Designing a minibinder for a ketosteroid isomerase-like protein

The target is a ketosteroid isomerase-like protein from Hyphomicrobiales.

Target sequence: MKQWFERMGRVFPKLHIDIEQVEVTGWPWNTTVFVKWRANARLLDGQSSYVNRGVHVFKLRWGKVYSIEEYFDSQAAERSLAIQARAGLDEAAAGPIVS

Starting binder sequence: MSMLEFVIQILESAIDKLRRALRRSSDGSSSNVKAAALMIKWGESLLEYAKKHGDDDDDEEEIISALLNAVRYLSYFYKKVEKQ

Predicted complex (target, then binder):
């Protein structure tokens, strides 16, 4: 659950997330929360920016989260990770981010 | 940014959305408006708790679930207030 966010926090130290929309559907025993977001960060080369957007889908059962699905632009993430890896960040050199 | 921090922002957004809907409401005495105001106060207390105690790994998943459950209640009252 925490691996992607903790890695992103180390790779993009000033990552900013903007929550654009939150929608909730379903019933108390099977609830789905959709979150549309945008992300931006200045990269270590001082000239480039990471820009992304995506959706998180949280599923709850009786008030407890049991599933998290993440959808985002993986090519934008890979391009930005490559730039950070040139700047010497070991975690940016890890494999592609998957949702 | 951690998953907890991300979910905190989600709840903050939901509270702000409901608060704006309450400011637009012309019937401040309706039961839905009163309930929504109480849910905002409860959501704000939950945010304070999560920001203060979110470092405890044993509680993080439970705190995340509580925050998203609060988002569910706030979304419900947003729809009620918006339609009246």
């Amino acid at each position: 659950m925490k691996q992607w966010f903790e890695r992103m926090g180390r790779v993009f130290p000033k990552l900013h997330i903007d929550i654009e929309q939150v929608e909730v559907t379903g019933w108390p025993w099977n609830t789905t929360v959709f979150v549309k977001w945008r992300a931006n960060a200045r990269l270590l080369d001082g000239q480039s920016s990471y820009v992304n957007r995506g959706v998180h889908v949280f599923k709850l059962r009786w008030g407890k989260v049991y599933s998290i699905e993440e959808y985002f632009d993986s090519q934008a993430a890979e391009r930005s990770l490559a730039i950070q890896a040139r700047a010497g960040l070991d975690e940016a050199a890890a494999g592609p981010i998957v949702s | 940014m951690s998953m907890l921090e991300f979910v905190i922002q989600i709840l903050e957004s939901a509270i702000d959305k409901l608060r704006r809907a309450l400011r637009r409401s012309s019937d401040g005495s309706s039961s839905n408006v009163k309930a929504a105001a109480l849910m905002i106060k409860w959501g704000e207390s939950l945010l304070e708790y999560a920001k203060k105690h979110g470092d405890d790994d044993d509680d993080e998943e439970e705190i995340i679930s509580a925050l998203l459950n609060a988002v569910r209640y706030l979304s419900y009252f947003y729809k009620k207030v918006e339609k009246q």

All structures and outcomes described here are computed predictions, not experimental measurements.

1. The first mutant carries N69S and R72A, both in binder helix 3, and is predicted to bind more tightly than the starting design. Asparagine only grazes target L60 and G63, whereas serine hydrogen-bonds to the backbone of G63, in a loop. Alanine keeps arginine's contact with target V24 but gives up T31. The new bond may explain the gain, although neither swap is tested alone. This mutant becomes the parent, the design on which further swaps are made.

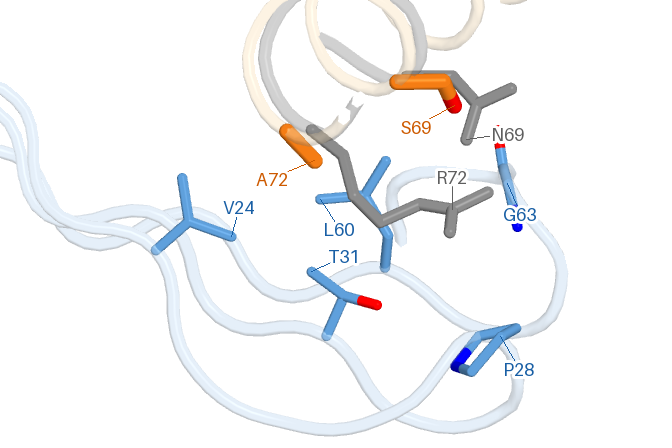
Binder swaps R72A and N69S, with old side chains in gray, new ones in orange, and target V24, P28, T31, L60 and G63 in blue. These views use one predicted model apiece and draw its polar contacts as dashes; some don't hold up in repeat predictions, and the text doesn't count them.

2. The F6D and S65D mutant is expected to lose much of the parent's affinity. In the parent, F6 of helix 1 nestles among target F5, I17, I19, W37, H56 and F58, while binder S65 touches target K64 and hydrogen-bonds to the V65 backbone. The mutant cannot be placed reliably, but burying a carboxylate in that largely nonpolar pocket is probably costly.

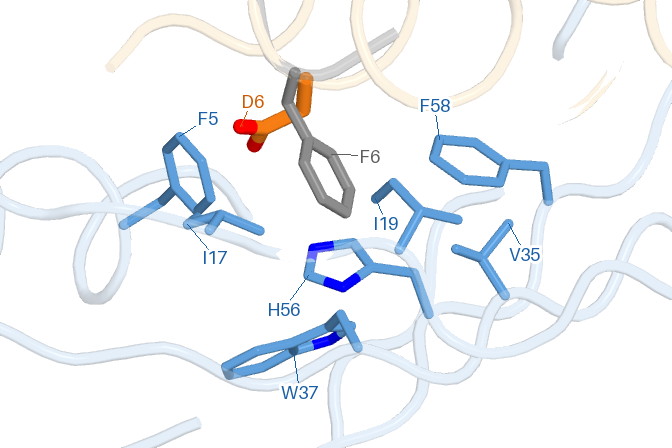
F6D, overlaid on the parent's pose, among target F5, I17, I19, W37, H56 and F58.

3. The computed verdict on S2W, V7F and S65D is greatly reduced binding. Tryptophan extends a marginal contact with target F5 into packing against F5, G9, L15 and I17, while binder positions 7 and 65 keep their partners. However, binder M1 loses target F5 and I17, and binder M3 trades target F58 for F5. The added bulk may displace useful neighbors, or the new charge may be unwelcome.

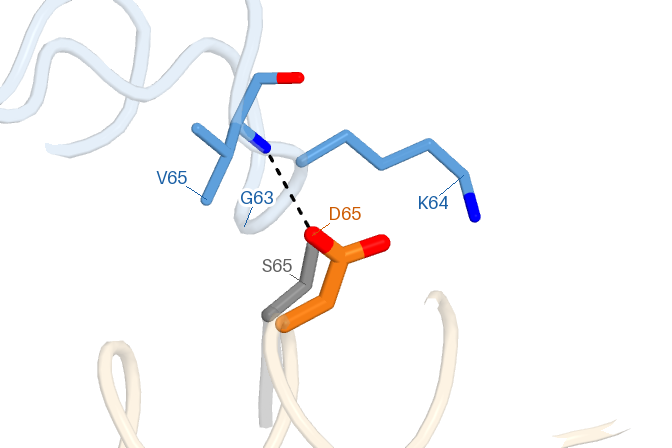
S65D beside target G63, K64 and V65.

4. Checked in silico, K17I with S65I looks like a severe downgrade, and no dependable complex emerges. The parent's K17 only brushes target V22, whereas its S65, in helix 3, bonds to the backbone of target V65. A branched, nonpolar side chain may fit poorly so near that backbone, though the swaps cannot be separated.

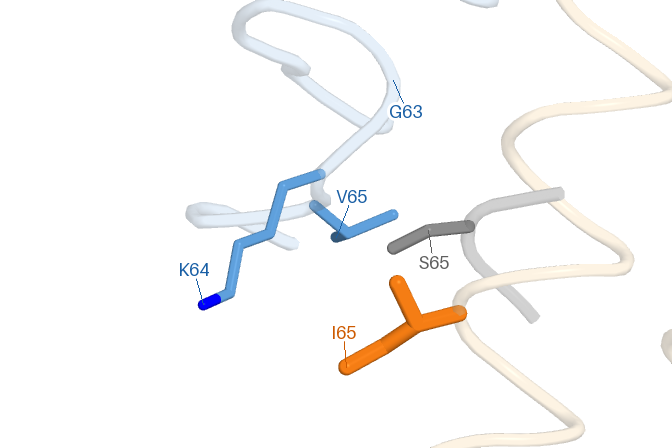
S65I beside target G63, K64 and V65.

5. With F6M and L68F in place, the binder is predicted to fall far short of the parent. Both original residues contact target F58, and binder L68 also meets target L60. The new arrangement is uncertain. Both replacements are hydrophobic, which suggests that this surface needs a particular shape as well as nonpolar character.

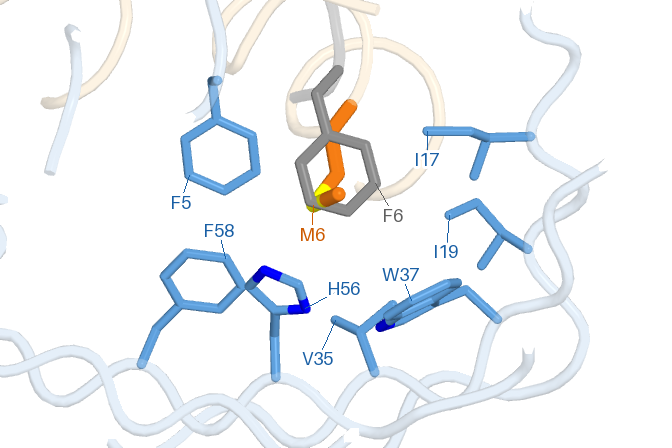
F6M among target F5, I17, I19, W37, H56 and F58.

6. The next mutant pairs F6Q with I10V and is modelled as a far looser binder, with no trustworthy placement. In the parent, I10 lies a helical turn from F6 and rests on target I19, V22, V35 and F58. A polar amide at one position and a shorter branch at the other probably weaken a continuous hydrophobic ridge.

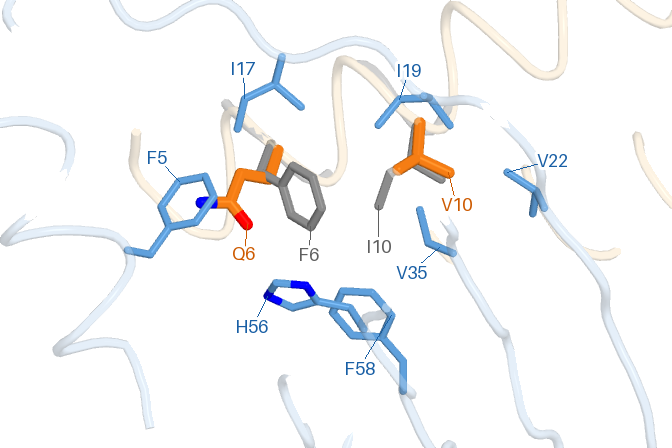
F6Q and I10V, overlaid on the parent's pose, with target F5, I19, V22, V35 and F58.

7. The F6M and L68K mutant is expected to lose affinity sharply, and its contacts cannot be assigned. Methionine removes the ring from the pocket, while lysine puts a charge where leucine lay against target F58 and L60. Both mutants containing F6M fare badly, but each also changes binder L68, so the blame cannot be divided.

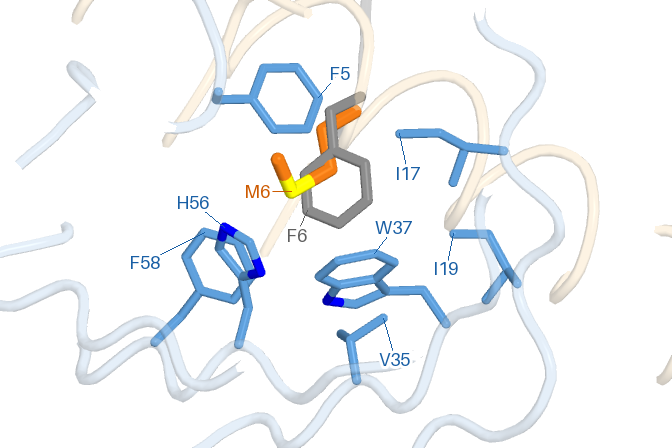
F6M, overlaid on the parent's pose, among target F5, I19, W37, H56 and F58.

8. For F6L, S65D and S75F, the predicted verdict is much weaker binding, without a credible bound geometry. Leucine lacks the flat face that binder F6 offers the pocket, aspartate adds charge near the target V65 backbone, and phenylalanine replaces a small helix 3 residue resting on target V24. Any of these could contribute.

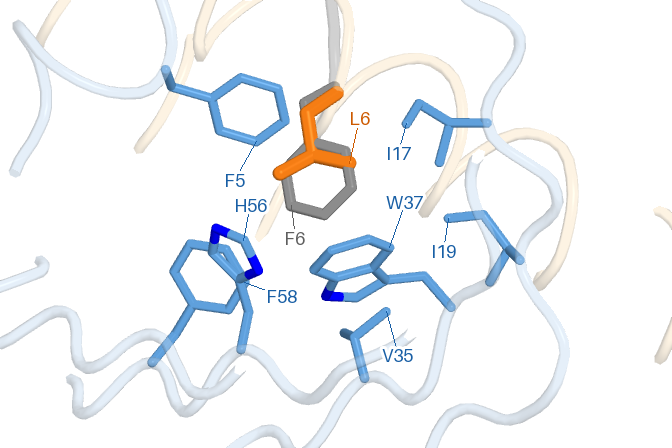
F6L among target F5, I17, I19, W37, H56 and F58.

9. Examined computationally, F6I with Q9Y looks like a large step down. The parent's Q9 lies against target I19 and hydrogen-bonds to the I17 backbone; where the mutant sits is unresolved. Isoleucine may fill the pocket less well than a ring, and tyrosine may crowd the adjacent target strand.

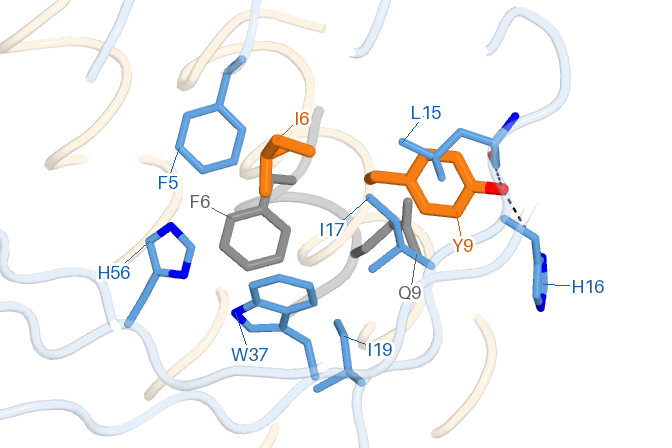
F6I and Q9Y with target F5, L15, H16, I17, I19, W37 and H56.

10. With K17Q and S31R in place, the binder is predicted to outperform the parent. Binder position 17 gives up its faint touch on target V22, and position 31, in helix 2, has no lasting target contact before or after. The contacts do not explain the gain. Both swaps pass into the new parent.

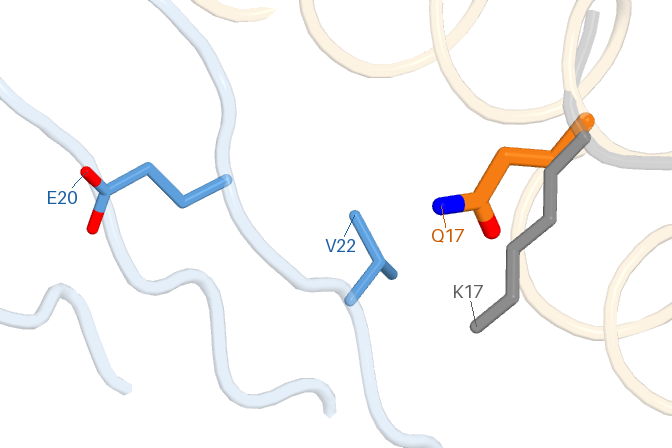
K17Q near target E20 and V22.

11. Here M1F and V7L are evaluated, and the result is a far looser binder by prediction. At the binder's N-terminus, phenylalanine keeps methionine's contacts with target F5 and I17 and adds L15. Leucine, like valine, meets target F58, but binder I10 loses that contact. Binder K79 exchanges its hydrogen bond to the target V24 backbone for a salt bridge with E23. The larger side chains may shift how the helices sit.

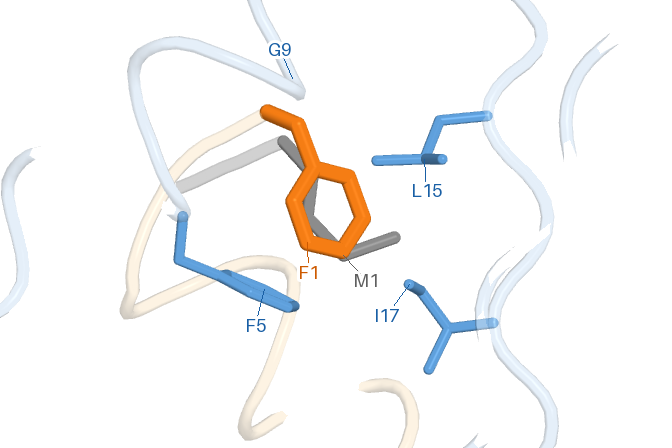
M1F with target F5, G9, L15 and I17.

12. The S69L and V71A mutant is expected to lose affinity. Leucine forfeits the hydrogen bond to target G63 and only skims that residue and L60, while alanine withdraws from light contacts with target V22, V24 and V33. Binder Q9 also loses its bond to target I17, and binder L68 leaves target L60. New polar links, from binder S75 to target V22 and binder K79 to target E23, apparently do not compensate.

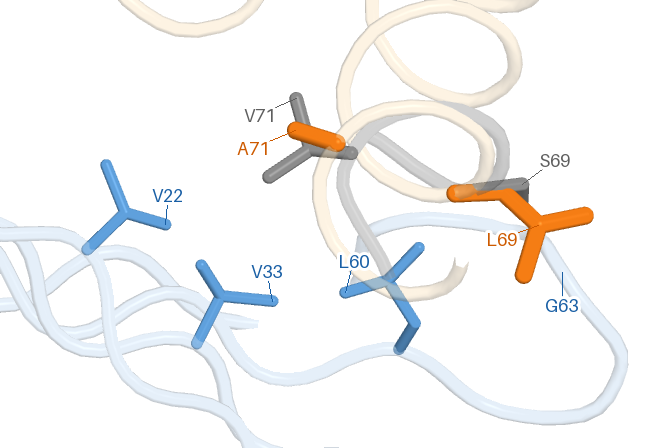
S69L and V71A with target V22, V33, L60 and G63.

13. The modelled verdict on M3D and L68F is reduced binding. Methionine rests on target F58 and I68; aspartate instead meets target W4 and bonds to the F5 backbone, close to the like charge of E6. Phenylalanine adds target V33 to leucine's partners, yet binder F6, V7 and I10 lose target W37, F58 and I19, respectively. Repulsion and loosened helix 1 packing are both plausible causes.

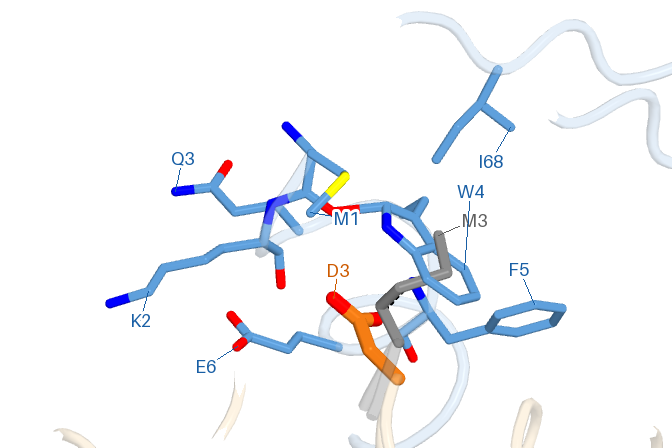
M3D with target W4, F5, E6 and I68.

14. Checked in silico, F6Y with S69L looks like a wash, and the parent is retained. Tyrosine keeps most of phenylalanine's pocket contacts, losing target W37 but hydrogen-bonding to H56. Leucine again gives up the bond to target G63, and binder V7 leaves target F58. The pocket appears to tolerate another aromatic ring, although a gain from one swap could mask a loss from the other.

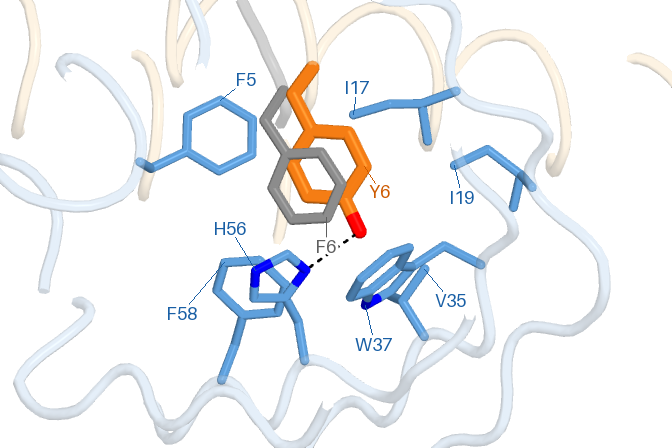
F6Y among target F5, I17, I19, W37, H56 and F58.

15. Carrying M3G, E60Q and S65Y, the binder is predicted to underperform the parent badly and has no reliable docking position. The parent's E60 makes no persistent target contact, so suspicion falls on the other swaps. Glycine removes the side chain that meets target F58 and I68 and may fray helix 1, while tyrosine may be too large beside target K64 and V65.

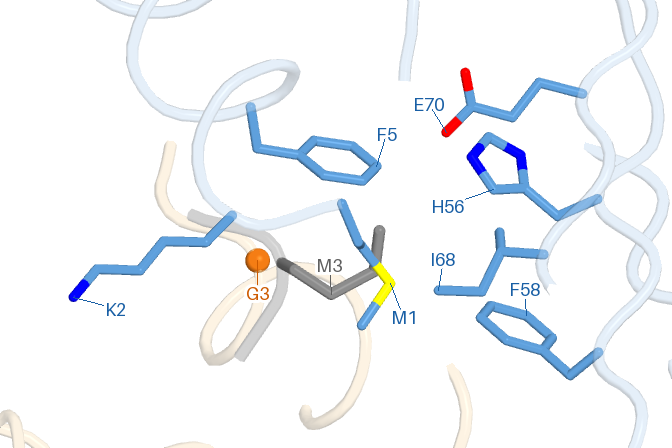
M3G with target F5, H56, F58 and I68.

16. The mutant combining Q9L, S13A and Y78R is predicted to be a tighter binder than the parent. Leucine trades glutamine's backbone hydrogen bond for packing against target I17, keeping I19, and alanine preserves serine's contact with I19. Where tyrosine had no stable partner, arginine forms a salt bridge with target E23. Binder Q17 also gains a hydrogen bond to the target V22 backbone. Nonpolar matching and charge pairing may both help, and all three swaps are kept.

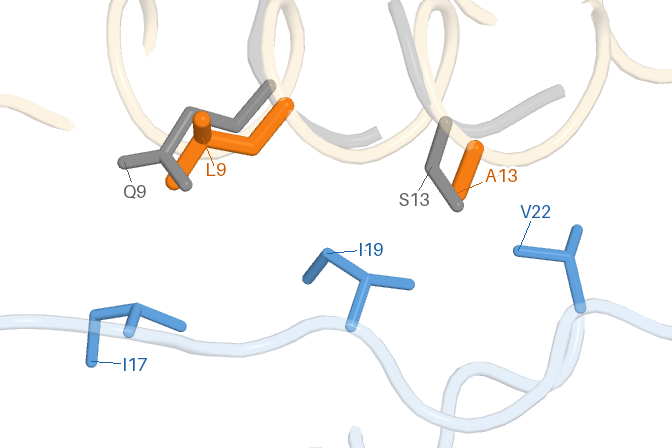
Q9L and S13A with target I17, I19 and V22.

Mutant 16 is the best design overall and is predicted to bind far better than the start. It carries Q9L, S13A, K17Q, S31R, N69S, R72A and Y78R.

Final binder sequence: MSMLEFVILILEAAIDQLRRALRRSSDGSSRNVKAAALMIKWGESLLEYAKKHGDDDDDEEEIISALLSAVAYLSYFRKKVEKQ

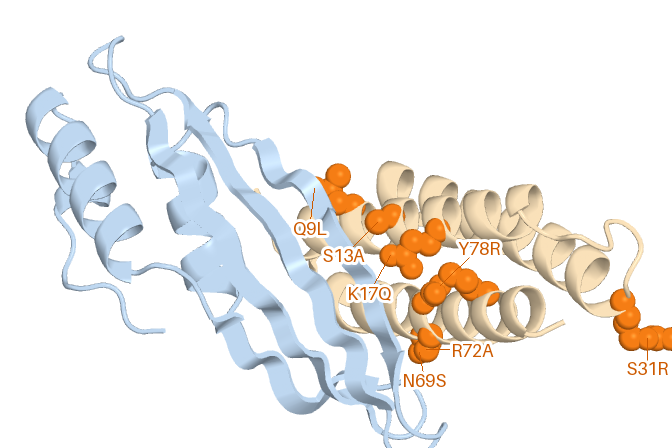
The final complex, with the target in pale blue, the binder in pale orange and side chains that differ from the start as orange spheres.

The predictions favor a closely fitted hydrophobic face on binder helix 1. Position 6 suits phenylalanine, or possibly tyrosine, in the pocket around target F5, I17, I19, W37, H56 and F58; every nonaromatic replacement fares badly, though always alongside other swaps. Binder M1, M3, V7, L9, I10 and A13 extend that face, and binder L68 completes it against target F58, L60 and V65.

Around this core, the predictions favor polar groups that meet the target's backbone: serines at binder positions 65 and 69 for target V65 and G63, and binder Q17 and K79 for target V22 and V24. A positive charge at binder position 78 complements target E23. On the evidence of combined swaps, they disfavor charge at binder positions 3, 6 and 68, extra bulk at 1, 2, 7 and 68, and acidic or large residues at 65. An added contact appears to be worth little when it unseats existing packing.